# Minibinder variants against an S-type pyocin domain-containing protein

The target was an S-type pyocin domain-containing protein from Gammaproteobacteria.

Target sequence: MLSSPYGETNAKGKYSGRDYNSDKAGGPIQDLDWKTATIDREGVDKVKLHTGRFAESDANKIMIDRLEKILNGEMQPTDTDKRFYTHEIRELERYRNLGIKDGIIPDNQGDVWNNTHTATLEDYKINERNEPLYTPDAIQAAEEQAKREYL

Starting binder sequence: MSLVDRLVEELTILDVFKQLRANGFDLDSAMFLVNQYRKFRKERKNPESVDRHLHILKDMKLSELLEIALASDNPDQSIAALLLFASKAKEAAQ

All structures here were modeled, and every effect on binding is a prediction drawn from them, not a measurement.

Variant 1. D73P replaced a binder loop aspartate that lay against target D111. The mutant was predicted to bind more tightly and became the running best. Proline kept the D111 contact, while binder L70 lost its contact with target W113. The contacts did not explain the gain, though proline may have stiffened the loop in a useful shape.

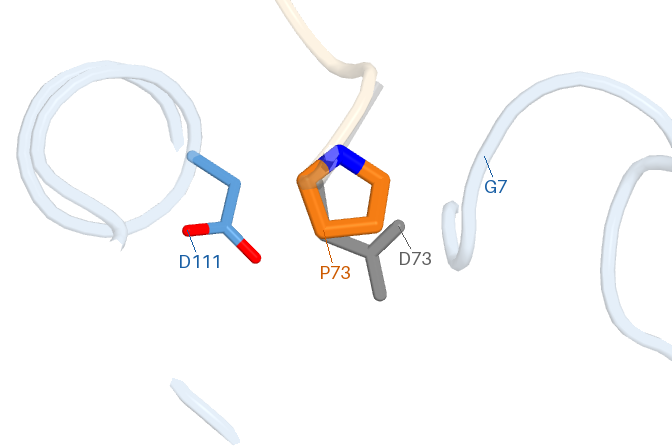
D73P with target G7 and D111, showing the old side chain in gray, the new one in orange and target residues in blue. Here and below, any dashes link polar atoms that lie close in one sampled model; the discussion ignores those that don't recur across predictions.

Variant 2. D26L changed a binder loop aspartate that formed a salt bridge with target R18 and touched the like-charged E128. The computed effect on binding was strongly unfavorable, and D26 stayed. No reliable bound arrangement emerged. Leucine cannot pair with R18, so the lost charge was a likely cause.

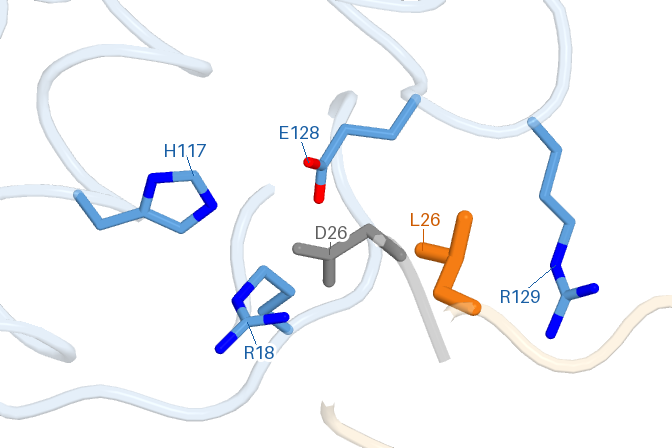
D26L with target R18, H117, E128 and R129.

Variant 3. L27V shortened a leucine in binder helix 3 that rested on target Y134 and I139. Modeling marked it as a probably neutral change, and it was not kept. Valine touched I139 but not Y134, and binder R41 gained a contact with target L151. The patch apparently tolerated a smaller hydrophobic residue.

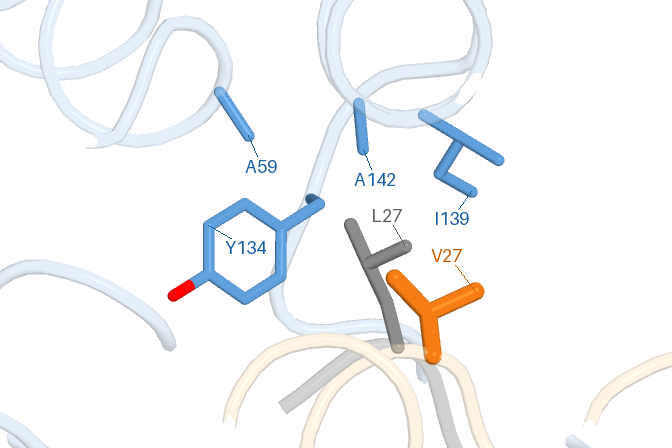
L27V beside target A59, Y134, I139 and A142.

Variant 4. M60R altered a binder loop methionine that leaned on target Y6. Introducing it was predicted to leave binding about the same, so M60 remained. Arginine still lay against Y6 and added a hydrogen bond to it, a gain perhaps offset by the cost of drawing a charged group out of water.

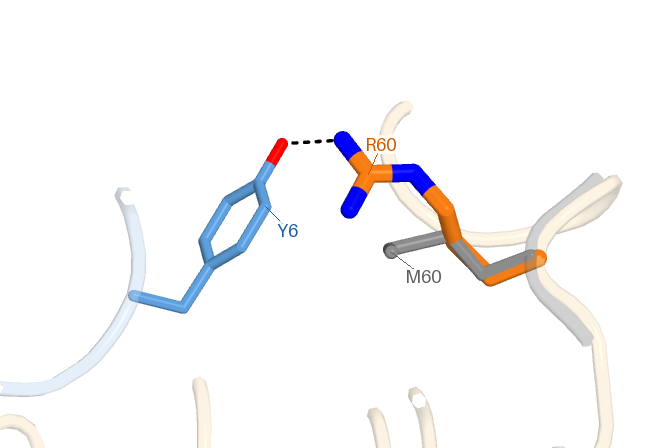
M60R next to target Y6.

Variant 5. R38V replaced an arginine in binder helix 3 that, in the running best, only grazed target Q145. In silico, affinity declined sharply, and the mutation was dropped. The binder could not be placed on the target with confidence. So light a contact did not explain the loss; valine's short reach or poor fit in helices may have contributed.

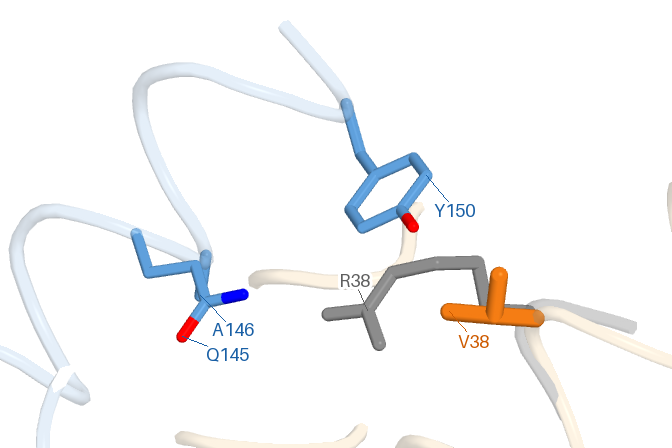
R38V with target Q145, A146 and Y150.

Variant 6. I13Y enlarged an isoleucine in binder helix 2 that sat against target A146. Judged against the running best, it gave greatly diminished predicted binding and was set aside. The modeled complex was too uncertain to show new contacts. The aromatic ring was plausibly too bulky this close to the target's C-terminal helix.

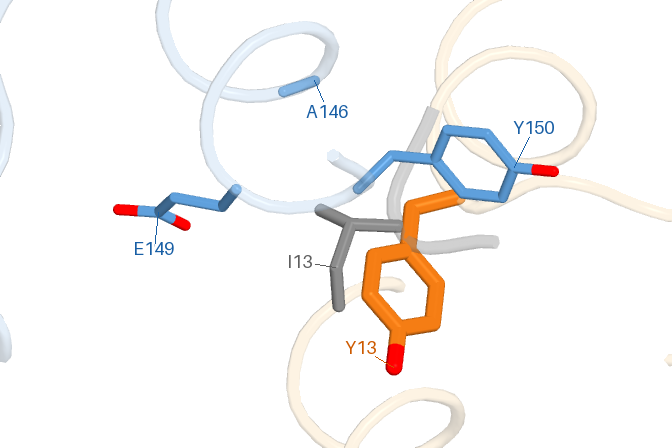
I13Y near target A146, E149 and Y150.

Variant 7. I13P put proline in place of the same isoleucine, the one touching target A146. This binder was predicted to hold the target more tightly and became the running best. P13 lay against target Y150 instead, binder L14 gained a contact and a backbone-to-backbone hydrogen bond with Y150, and binder T12 reached target L151. Binder F17 and M31 lost touch with target A142, and binder D28 no longer sat near the like-charged target E88. Proline probably reshaped the start of helix 2 to suit the target's tail.

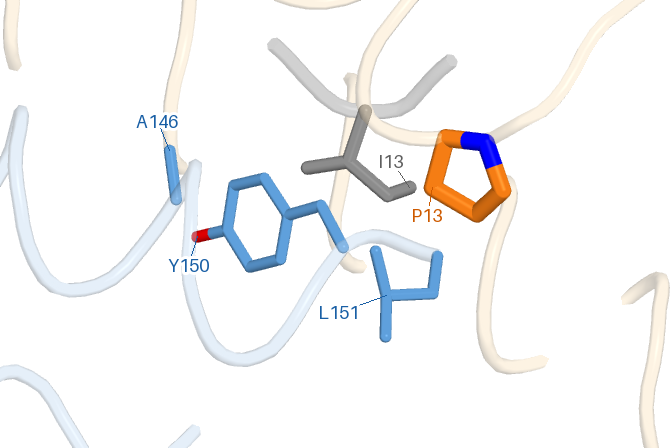
I13P with target A146, Y150 and L151.

Variant 8. L27E exchanged the helix 3 leucine, then in contact with target Y134, I139 and A142, for an acid. The predicted effect was highly unfavorable, and L27 was retained. No trustworthy binding mode was found. Since valine had been tolerated, the likely problem was burying a charge against a hydrophobic patch.

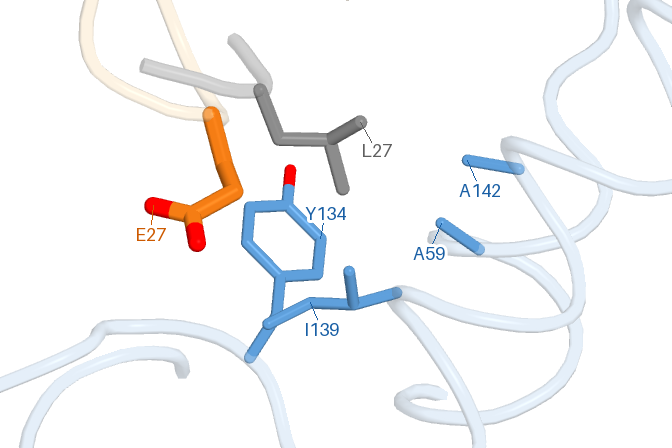
L27E beside target A59, Y134, I139 and A142.

Variant 9. D26E lengthened the binder loop aspartate that paired with target R18 and touched E128. It was modeled as a better binder and was carried forward. Glutamate kept both contacts and added a salt bridge to target R129. Binder S29, I56 and E67 gained contacts with target W113, Y6 and S4, respectively, while binder D28 lost its contact with target H117 and its hydrogen bond to Y134. Set beside D26L, this suggested that negative charge mattered here and extra reach helped.

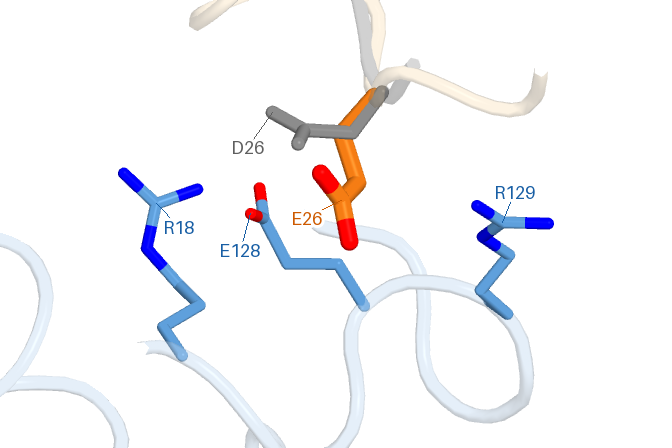
D26E with target R18, E128 and R129.

Variant 10. L57Y changed a leucine in binder helix 4 that touched target Y6. Introducing it left predicted binding essentially intact, and it was not adopted. Tyrosine made no lasting target contact, and binder I56 also lost Y6, while binder E64 picked it up. Contacts around Y6 seemed able to stand in for one another.

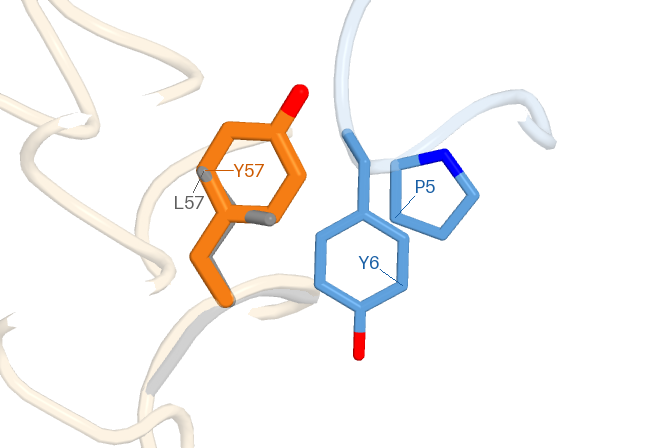
L57Y near target P5 and Y6.

Variant 11. E67R reversed the charge of a glutamate in binder helix 5 that hydrogen-bonded to target T9 and touched S4 and the like-charged D19. In silico, affinity improved, and this variant became the running best. Arginine kept a hydrogen bond to T9, touched target L2 in place of S4, and formed a salt bridge with D19. Turning repulsion into attraction was the likely benefit.

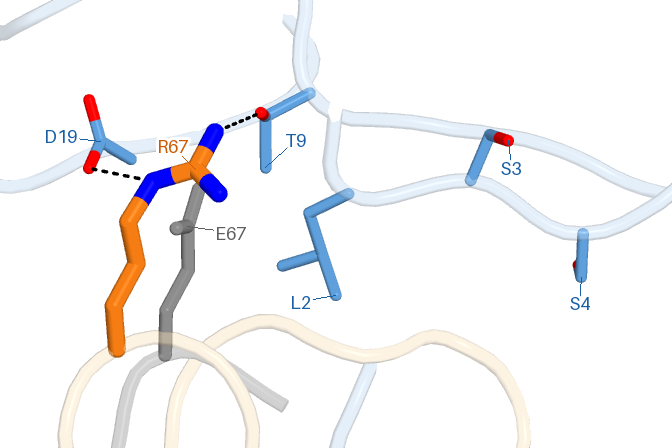
E67R with target L2, S3, S4, T9 and D19.

Variant 12. R67Y replaced that new arginine, which contacted target L2, T9 and D19. Against the running best, it conferred much weaker predicted binding, so R67 stayed. Tyrosine still rested on D19 but lost the salt bridge, the T9 hydrogen bond and the L2 contact, although binder L70 regained target W113. The position appeared to need a positive charge more than bulk.

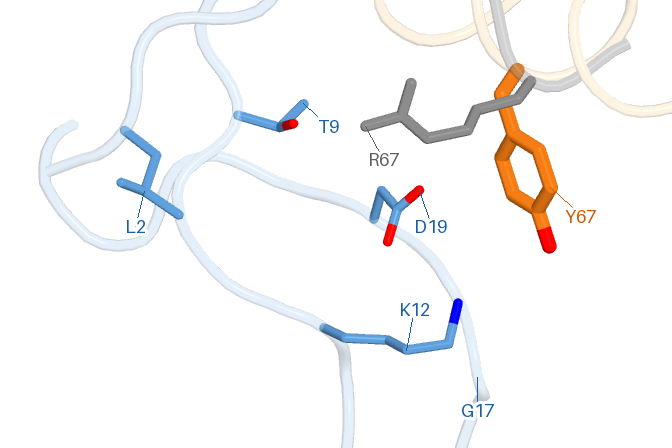
R67Y with target L2, T9, K12, G17 and D19.

Variant 13. F32S removed a ring in binder helix 3 that nestled among target F54, Q109, G110 and W113. The mutant was predicted to bind far more loosely and was discarded. Its position on the target was left unresolved. A small polar serine presumably could not fill this partly aromatic pocket.

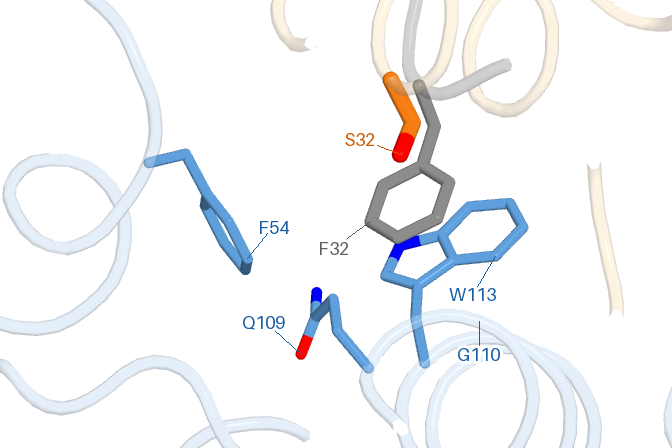
F32S among target F54, Q109, G110 and W113.

Variant 14. I68W enlarged an isoleucine in binder helix 5 that only brushed target L2. The computed effect on binding was neutral, and I68 was kept. Tryptophan spread across target L2, S3 and S4, and binder N74 met target Y6, but binder R67 no longer rested against target D19. The added contact with the target's N-terminus may have been worth little, or been offset by that loss.

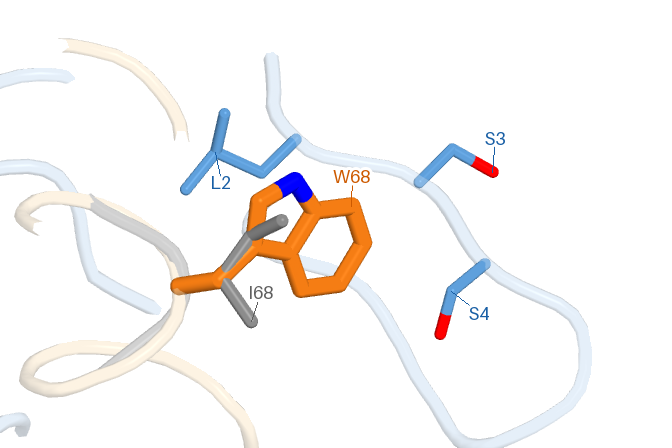
I68W beside target L2, S3 and S4.

Variant 15. P73R swapped out the binder loop proline that lay on target D111. Modeling marked it as a much worse binder, and P73 remained. Arginine kept the D111 contact and formed a salt bridge with target E8, but came near the positively charged target K24. That repulsion, or the loss of proline's rigidity, may have outweighed the new pairing.

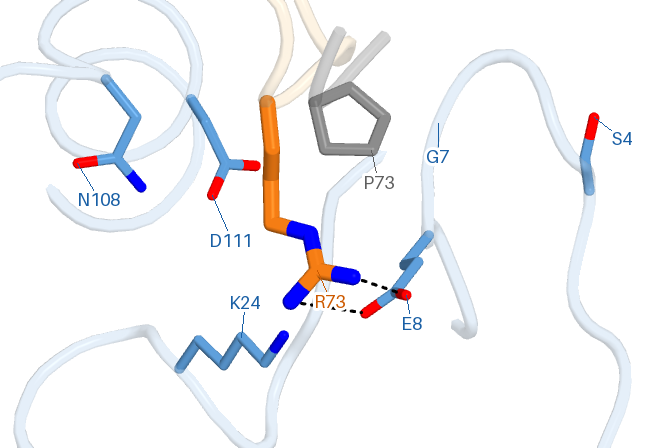
P73R with target E8, K24, D111 and their neighbors.

Variant 16. R38K substituted lysine for the helix 3 arginine, which by then lay against target Y150. Introducing it was predicted to lower binding, and it was not kept. Lysine also touched Y150, so the contacts did not account for the drop. Together with R38V, this suggested a role for arginine's length or flat guanidinium group beyond charge alone.

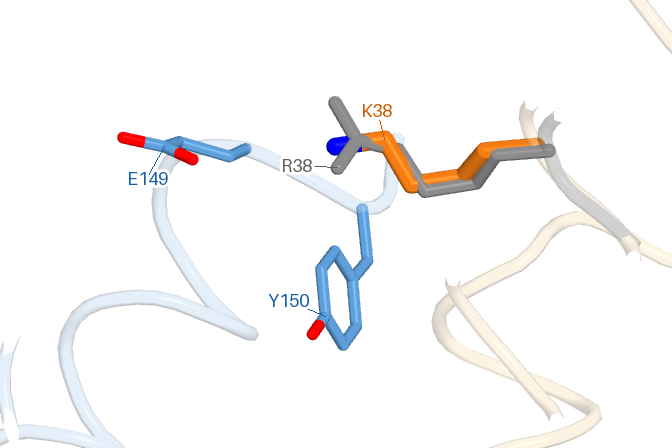
R38K next to target E149 and Y150.

Variant 17. L66R changed a leucine in binder helix 5 that had no consistent target contact. In silico, affinity improved over the running best, and the mutation was kept. Arginine sat near target R18 and R129, both of like charge, so its own contacts did not explain the gain. Binder N35 acquired a hydrogen bond to target Y150, which hinted at an indirect effect.

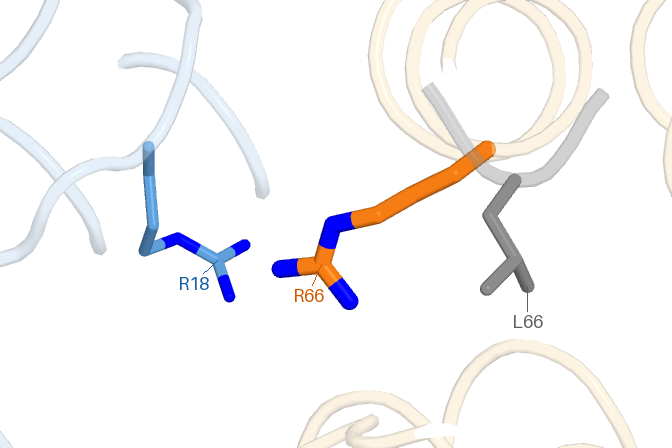
L66R near target R18.

The best design overall was variant 17, which carried I13P+D26E+L66R+R67 from E67R, along with D73P, and was predicted to bind far better than the start.

Final binder sequence: MSLVDRLVEELTPLDVFKQLRANGFELDSAMFLVNQYRKFRKERKNPESVDRHLHILKDMKLSELRRIALASPNPDQSIAALLLFASKAKEAAQ

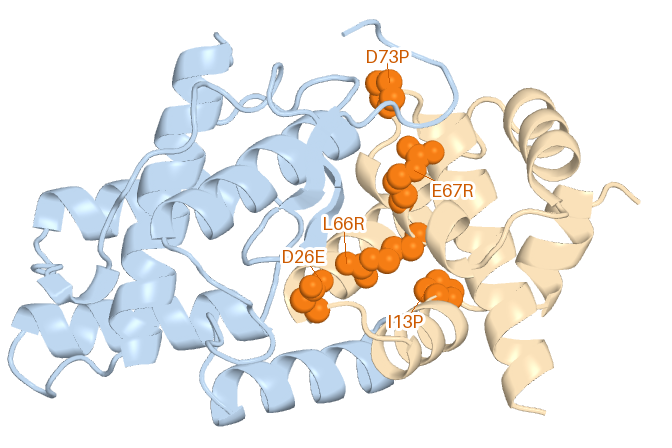
The whole final complex, with the target in pale blue, the binder in pale orange and side chains that differ from the start as orange spheres.

The predictions favored a binder with a hydrophobic center on helix 3: the F32 ring among target F54, Q109, G110 and W113, and leucine or valine at binder position 27 against target I139. Around that center they favored matched charges, with an acid at position 26, preferably glutamate, facing target R18, and arginine at 67 near target D19. In the final model, R67 touched D19 and hydrogen-bonded to the backbone of target Y6 and G7, though neither its salt bridge nor that of E26 with target R129 persisted. Target Y150 was another focus, contacted by binder P13, L14, F17, V34, N35 and R38. Proline was preferred at binder positions 13 and 73, and arginine at 38 and, for unclear reasons, 66.

The predictions disfavored leucine in place of the acid at binder position 26, an acid at 27, a small polar residue at 32, tyrosine at 13 or 67, valine or even lysine at 38, and arginine at 73. The mutations tried at 57, 60 and 68, which faced the target's N-terminal stretch, made little predicted difference even when they added contacts.